Minibinder mutations against an HNH endonuclease

The target is an HNH endonuclease: MSAPQARPQRPAPGTRPQGLRRFAGPRTPQPERCELCGVTVADDNHRHLVDTEKRSLACACTSCSLLFAQPGAGGGRFRTVPDRYLADPDHAFAAAAWDLLQIPVGVAFFFRNAALDRLVALYPSPAGATESELDPVTWQNVLGTSRLAGLLEPDVEALLLHRNEGRTECYLVPIDICYELVGRMRLLWQGFDGGSEARAALQSFFAHVGQRARAVTEGSRP

The starting minibinder is: REYKEVKIRGTPGLMMFWMYVLMGAKTIEFIDDNTLELTTYDGRRYRVTQNPDDPNEFFVLRIN

All structures and binding outcomes described here are computational predictions, not measurements.

The first mutant, Y3H, leaves predicted binding essentially unchanged. The binder's Y3, in a loop, only grazes target Q102, whereas histidine hydrogen-bonds to it. The new bond brings no clear benefit, and the starting design remains the parent sequence.

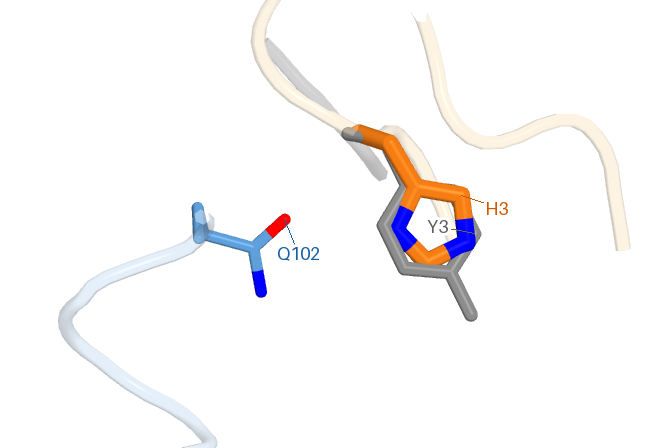
Y3H beside target Q102, with the old binder overlaid on the new pose, the old side chain gray, the new one orange and the target residue blue. Only one of the repeated predictions is pictured each time, with dashes for its possible hydrogen bonds; the discussion ignores those that don't recur across predictions.

Together, W18V and V21S are predicted to weaken binding greatly. On the binder's helix, W18 lies against target P104, V105 and Y123 through P126 and hydrogen-bonds to the P124 backbone, while V21 meets target G195 and A198. The mutant cannot be placed reliably, probably because both mutations remove nonpolar surface.

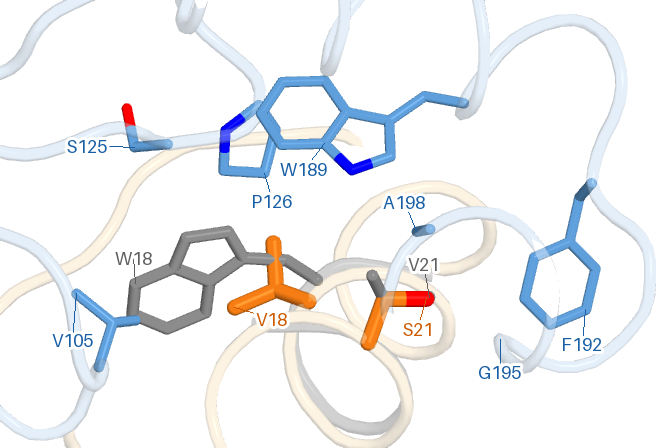
W18V and V21S with target V105, S125, P126, W189, F192, G195 and A198.

The M23L and R44P mutant underperforms severely in silico. The binder's helical M23 rests on target P104, and its strand residue R44 hydrogen-bonds to that proline's backbone. No convincing complex emerges. Proline cannot donate this bond and may distort the strand, though its effect cannot be separated from that of M23L.

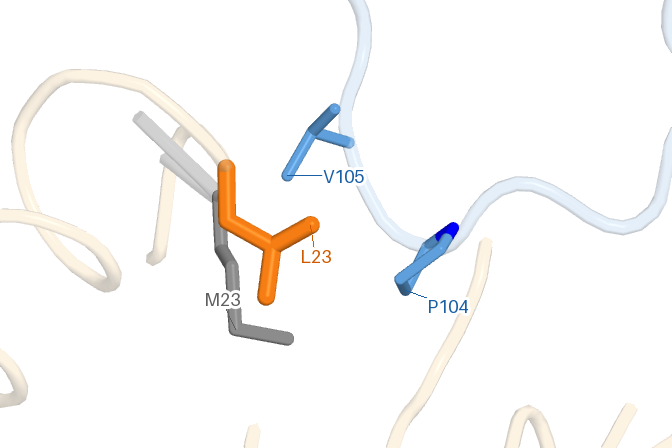
M23L beside target P104 and V105.

For W18M with V60F, the predicted effect is about neutral, so the parent sequence stays. Methionine keeps contact with target V105 and P126 but loses the hydrogen bond, and strand position 60 lets go of target P104. Elsewhere, binder I8 and R9 lose contacts while M15, L22 and M23 gain them, including a backbone hydrogen bond from L22 to target G106. These gains may offset the missing tryptophan.

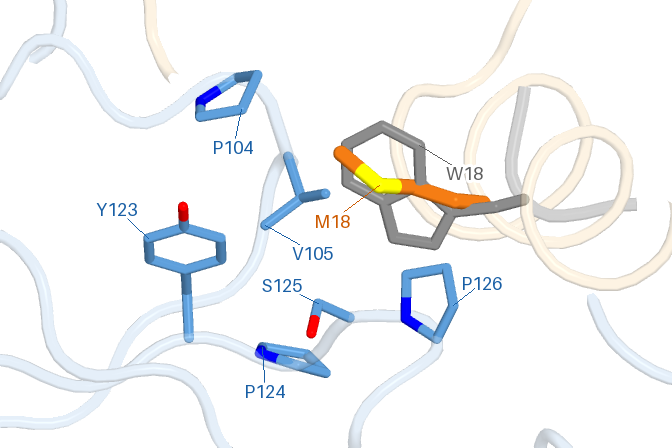
W18M among target P104, V105 and Y123 through P126.

W18L alone is expected to hurt binding. Leucine is hydrophobic but lacks both the broad ring and the NH that bonds to target P124, and the binder's placement becomes uncertain. Nonpolar character alone appears insufficient here.

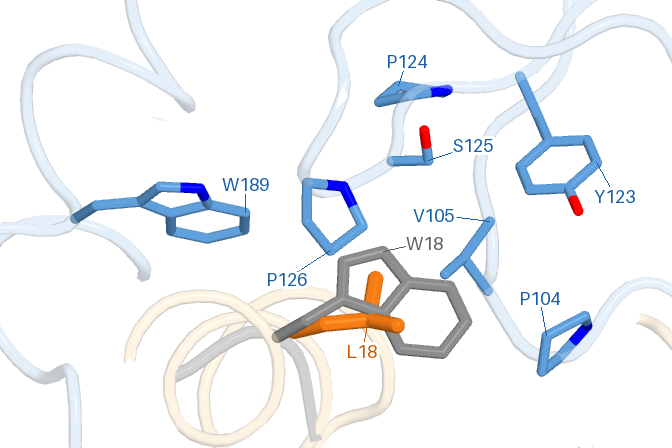
W18L with target P104, V105, Y123 through P126 and W189.

Pairing R9N with M15F is predicted to diminish binding. The binder's R9, on a strand, shares a backbone hydrogen bond with target A127, and its helical M15 just brushes target P126. Asparagine could in principle keep that bond, and without a dependable model of the complex the cause remains unclear.

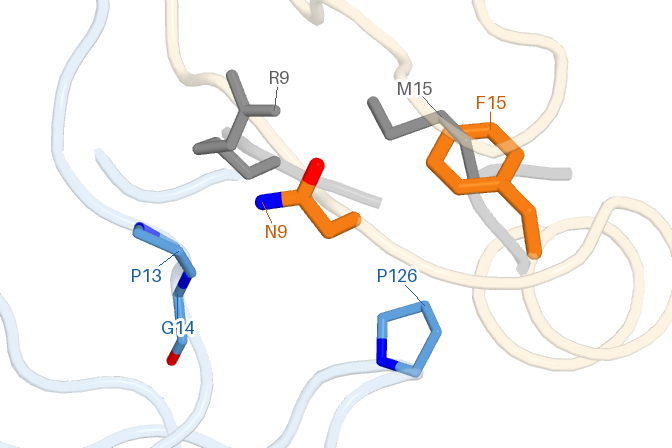
R9N and M15F with target P13, G14 and P126.

D42E is predicted to strengthen binding and joins the parent sequence. In this binder loop, aspartate scarcely reaches target R163. Glutamate forms a salt bridge with it, lies against target E165 and hydrogen-bonds to the backbone of E165 and G166. Since the charge is unchanged, the benefit probably comes from the reach of one extra methylene.

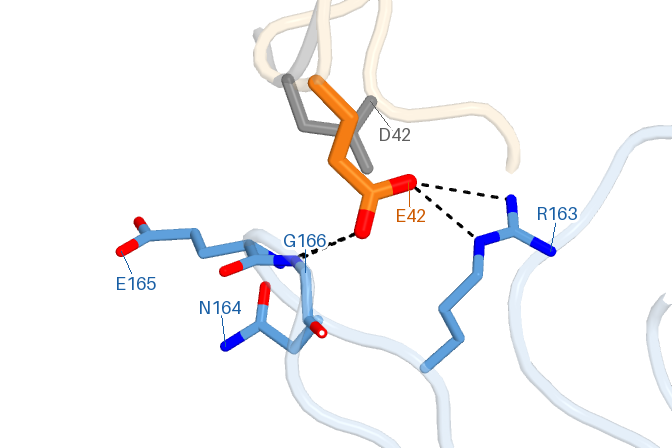
D42E beside target R163, N164, E165 and G166.

W18N with R44E has a strongly negative predicted effect. In the parent sequence, binder W18 still covers the target's P124 to P126 stretch, and binder R44 now leans on target R163 despite their like charges. Glutamate might suit that neighbor, but the mutant finds no well-defined position. Replacing the large ring with a small polar amide is the likelier cause.

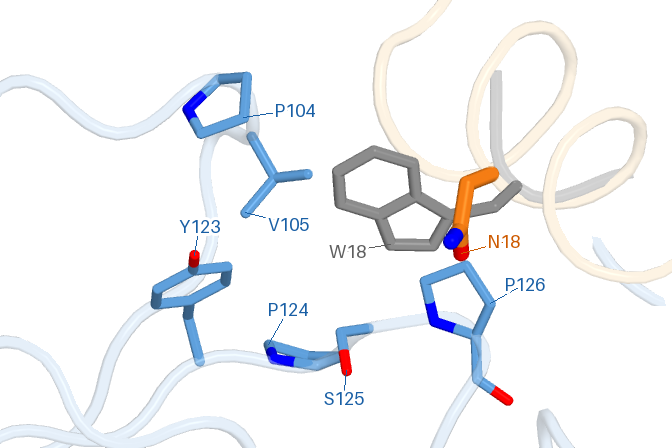
W18N overlaid on the earlier pose, with target P104, V105 and Y123 through P126.

The M15I mutant underperforms in silico. Isoleucine sits against target P126, which methionine only skims, so the contacts do not explain the loss. One possibility is that a beta-branched side chain suits the binder's helix less well.

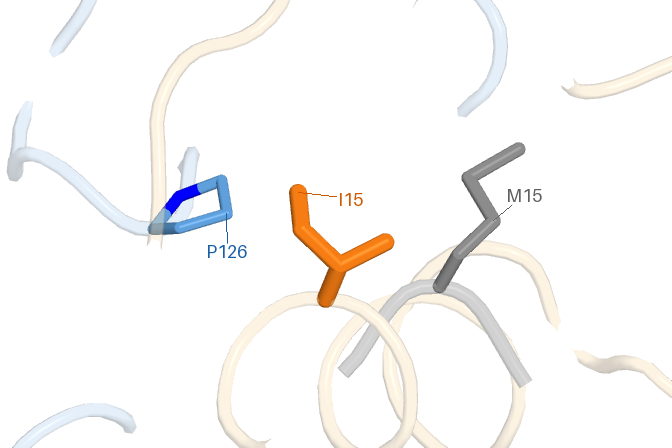
M15I next to target P126.

Y46L is expected to hurt binding badly. The binder's Y46 extends from a strand onto target P104, and with leucine there is no trustworthy bound arrangement. Aromatic faces pair well with proline rings, and a shorter aliphatic side chain probably cannot reproduce that fit.

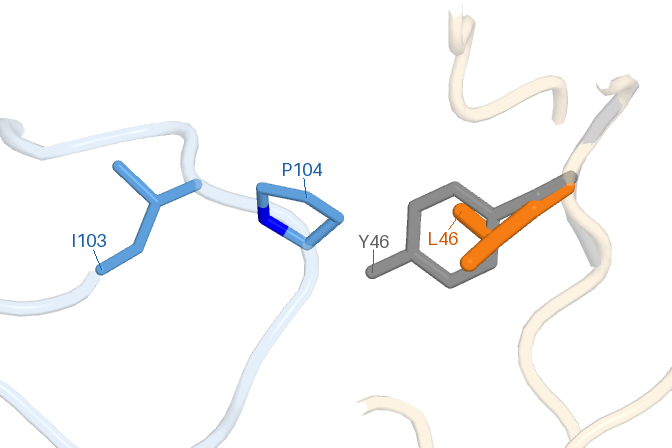
Y46L overlaid on the earlier pose, with target I103 and P104.

Combining M15E and V21L is predicted to diminish binding sharply. Binder M15 lies at the margin of target P126, while binder V21 fits against target G195 and A198. The mutant's contacts are unresolved. Leucine may crowd those small residues, or glutamate may bring charge too near a nonpolar surface.

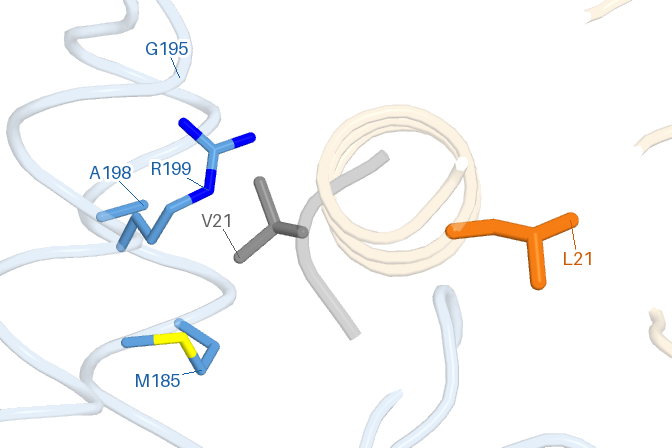
V21L overlaid on the earlier pose, with target M185, G195, A198 and R199.

The predicted effect of F17V with M23L is negative. The binder's helical F17 touches target W189, F192 and A198, of which valine retains only W189, while L23 preserves the contact with target P104. Binder W18 and L22 now reach target W189, and binder Y46 hydrogen-bonds to the P104 backbone, but this apparently does not compensate. Either mutation could be responsible.

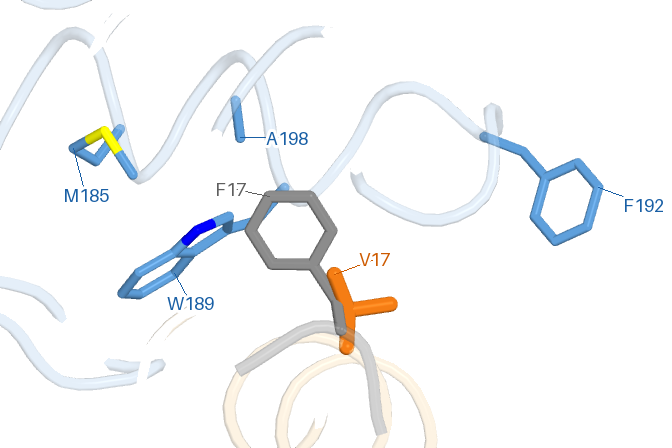
F17V among target M185, W189, F192 and A198.

V6F with E42D is predicted to weaken binding. On the binder's first strand, phenylalanine extends the contact from target P104 to Q102 and I103. The binder shifts, and its R44 regains the hydrogen bond to the P104 backbone. Aspartate still touches target E165 but gives up the salt bridge and hydrogen bonds, a plausible cause given the result for D42E alone.

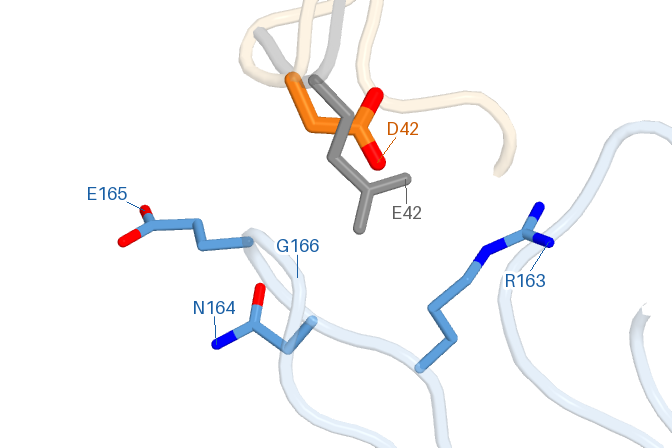
E42D beside target R163 through G166.

F17M outperforms the parent sequence in silico and is carried forward. Methionine trades the ring's contacts with target W189, F192 and A198 for one with G194, while binder W18 and L22 settle against target W189. A flexible side chain may let the helix seat better. Those W189 contacts also appear in the F17V and M23L mutant, however, so they do not guarantee a gain.

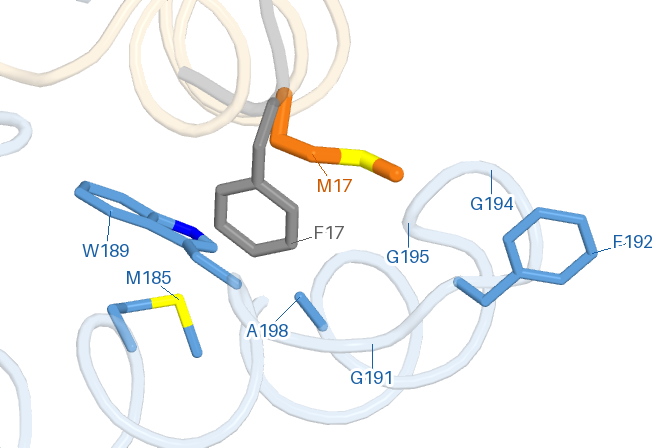
F17M with target M185, W189, G191, F192, G194, G195 and A198.

L22K is predicted to weaken binding drastically. The binder's helical L22 nestles among target V105, P124 and W189, and the lysine mutant has no credible docked position. The likely cost is burying a charge in a hydrophobic pocket.

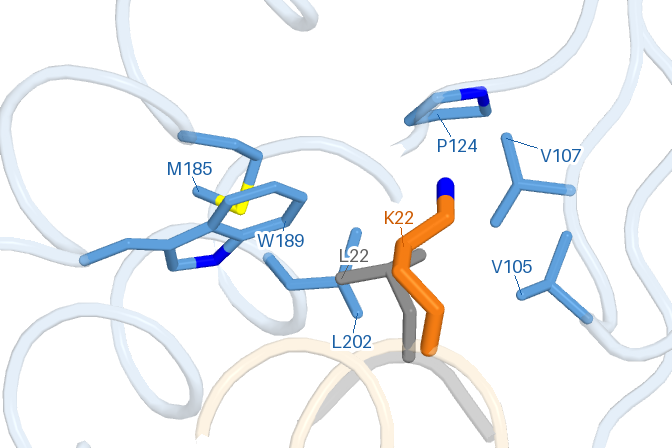
L22K overlaid on the earlier pose, with target V105, V107, P124, M185, W189 and L202.

L14E and R44Y together are predicted to boost binding, and both enter the parent sequence. On the binder's helix, glutamate keeps leucine's contact with target W189, adds P126 and forms a salt bridge with R186. Tyrosine lies against target R163 as arginine does, but without the like charge. Both seem to suit the target's arginines, though neither is tested alone.

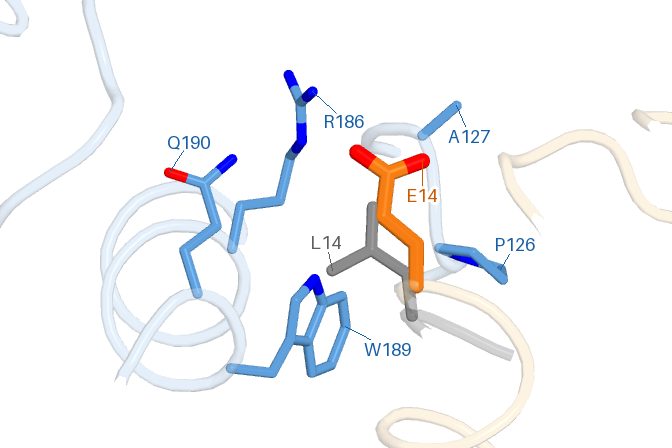
L14E with target P126, A127, R186, W189 and Q190.

E14Y with M23Y is expected to hurt binding greatly. Tyrosine at binder position 14 cannot keep the salt bridge to target R186, and at position 23 it may be too bulky for the space by target P104. The complex is too uncertain to distinguish these explanations, and neither mutation is kept.

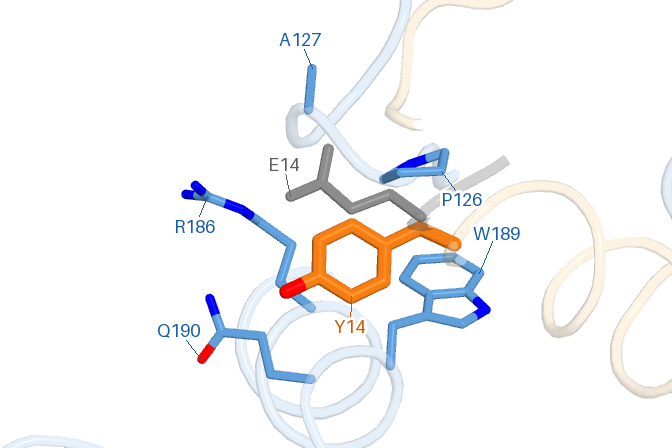
E14Y with target P126, A127, R186, W189 and Q190.

The best design carries L14E, F17M, D42E and R44Y, and far outperforms the start in silico, with a confidently modelled interface: REYKEVKIRGTPGEMMMWMYVLMGAKTIEFIDDNTLELTTYEGYRYRVTQNPDDPNEFFVLRIN

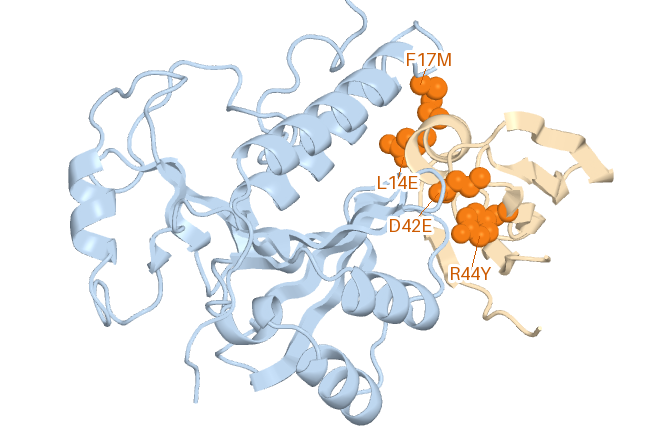
The final complex, with the target pale blue, the binder pale orange and side chains that differ from the start as orange spheres.

The predictions favor a binder whose helix presents a closely fitted hydrophobic face. Binder W18 spans target P104, V105, S125, P126 and W189 and hydrogen-bonds to the P124 backbone. Binder L22 fills the pocket of target V105, P124, W189 and L202, while a flexible M17 and a compact V21 suit the surface around target G194, G195 and A198. Target P104 is surrounded by the binder's aromatic Y46 and nonpolar V6, M23 and V60. Alongside, binder I8 covers target Y123 and P126, and the backbone of binder R9 pairs with target A127.

Around this core, the predictions favor complementing the target's arginines: glutamate at binder position 42, long enough to reach R163, and, as a pair, glutamate at 14 facing R186 with an uncharged tyrosine at 44. They disfavor lysine at binder position 22, leucine at 18 or 46, and isoleucine at 15. On the weaker evidence of double mutants, they also argue against small side chains at 18, proline at 44 and the replacements tried at 21 and 23.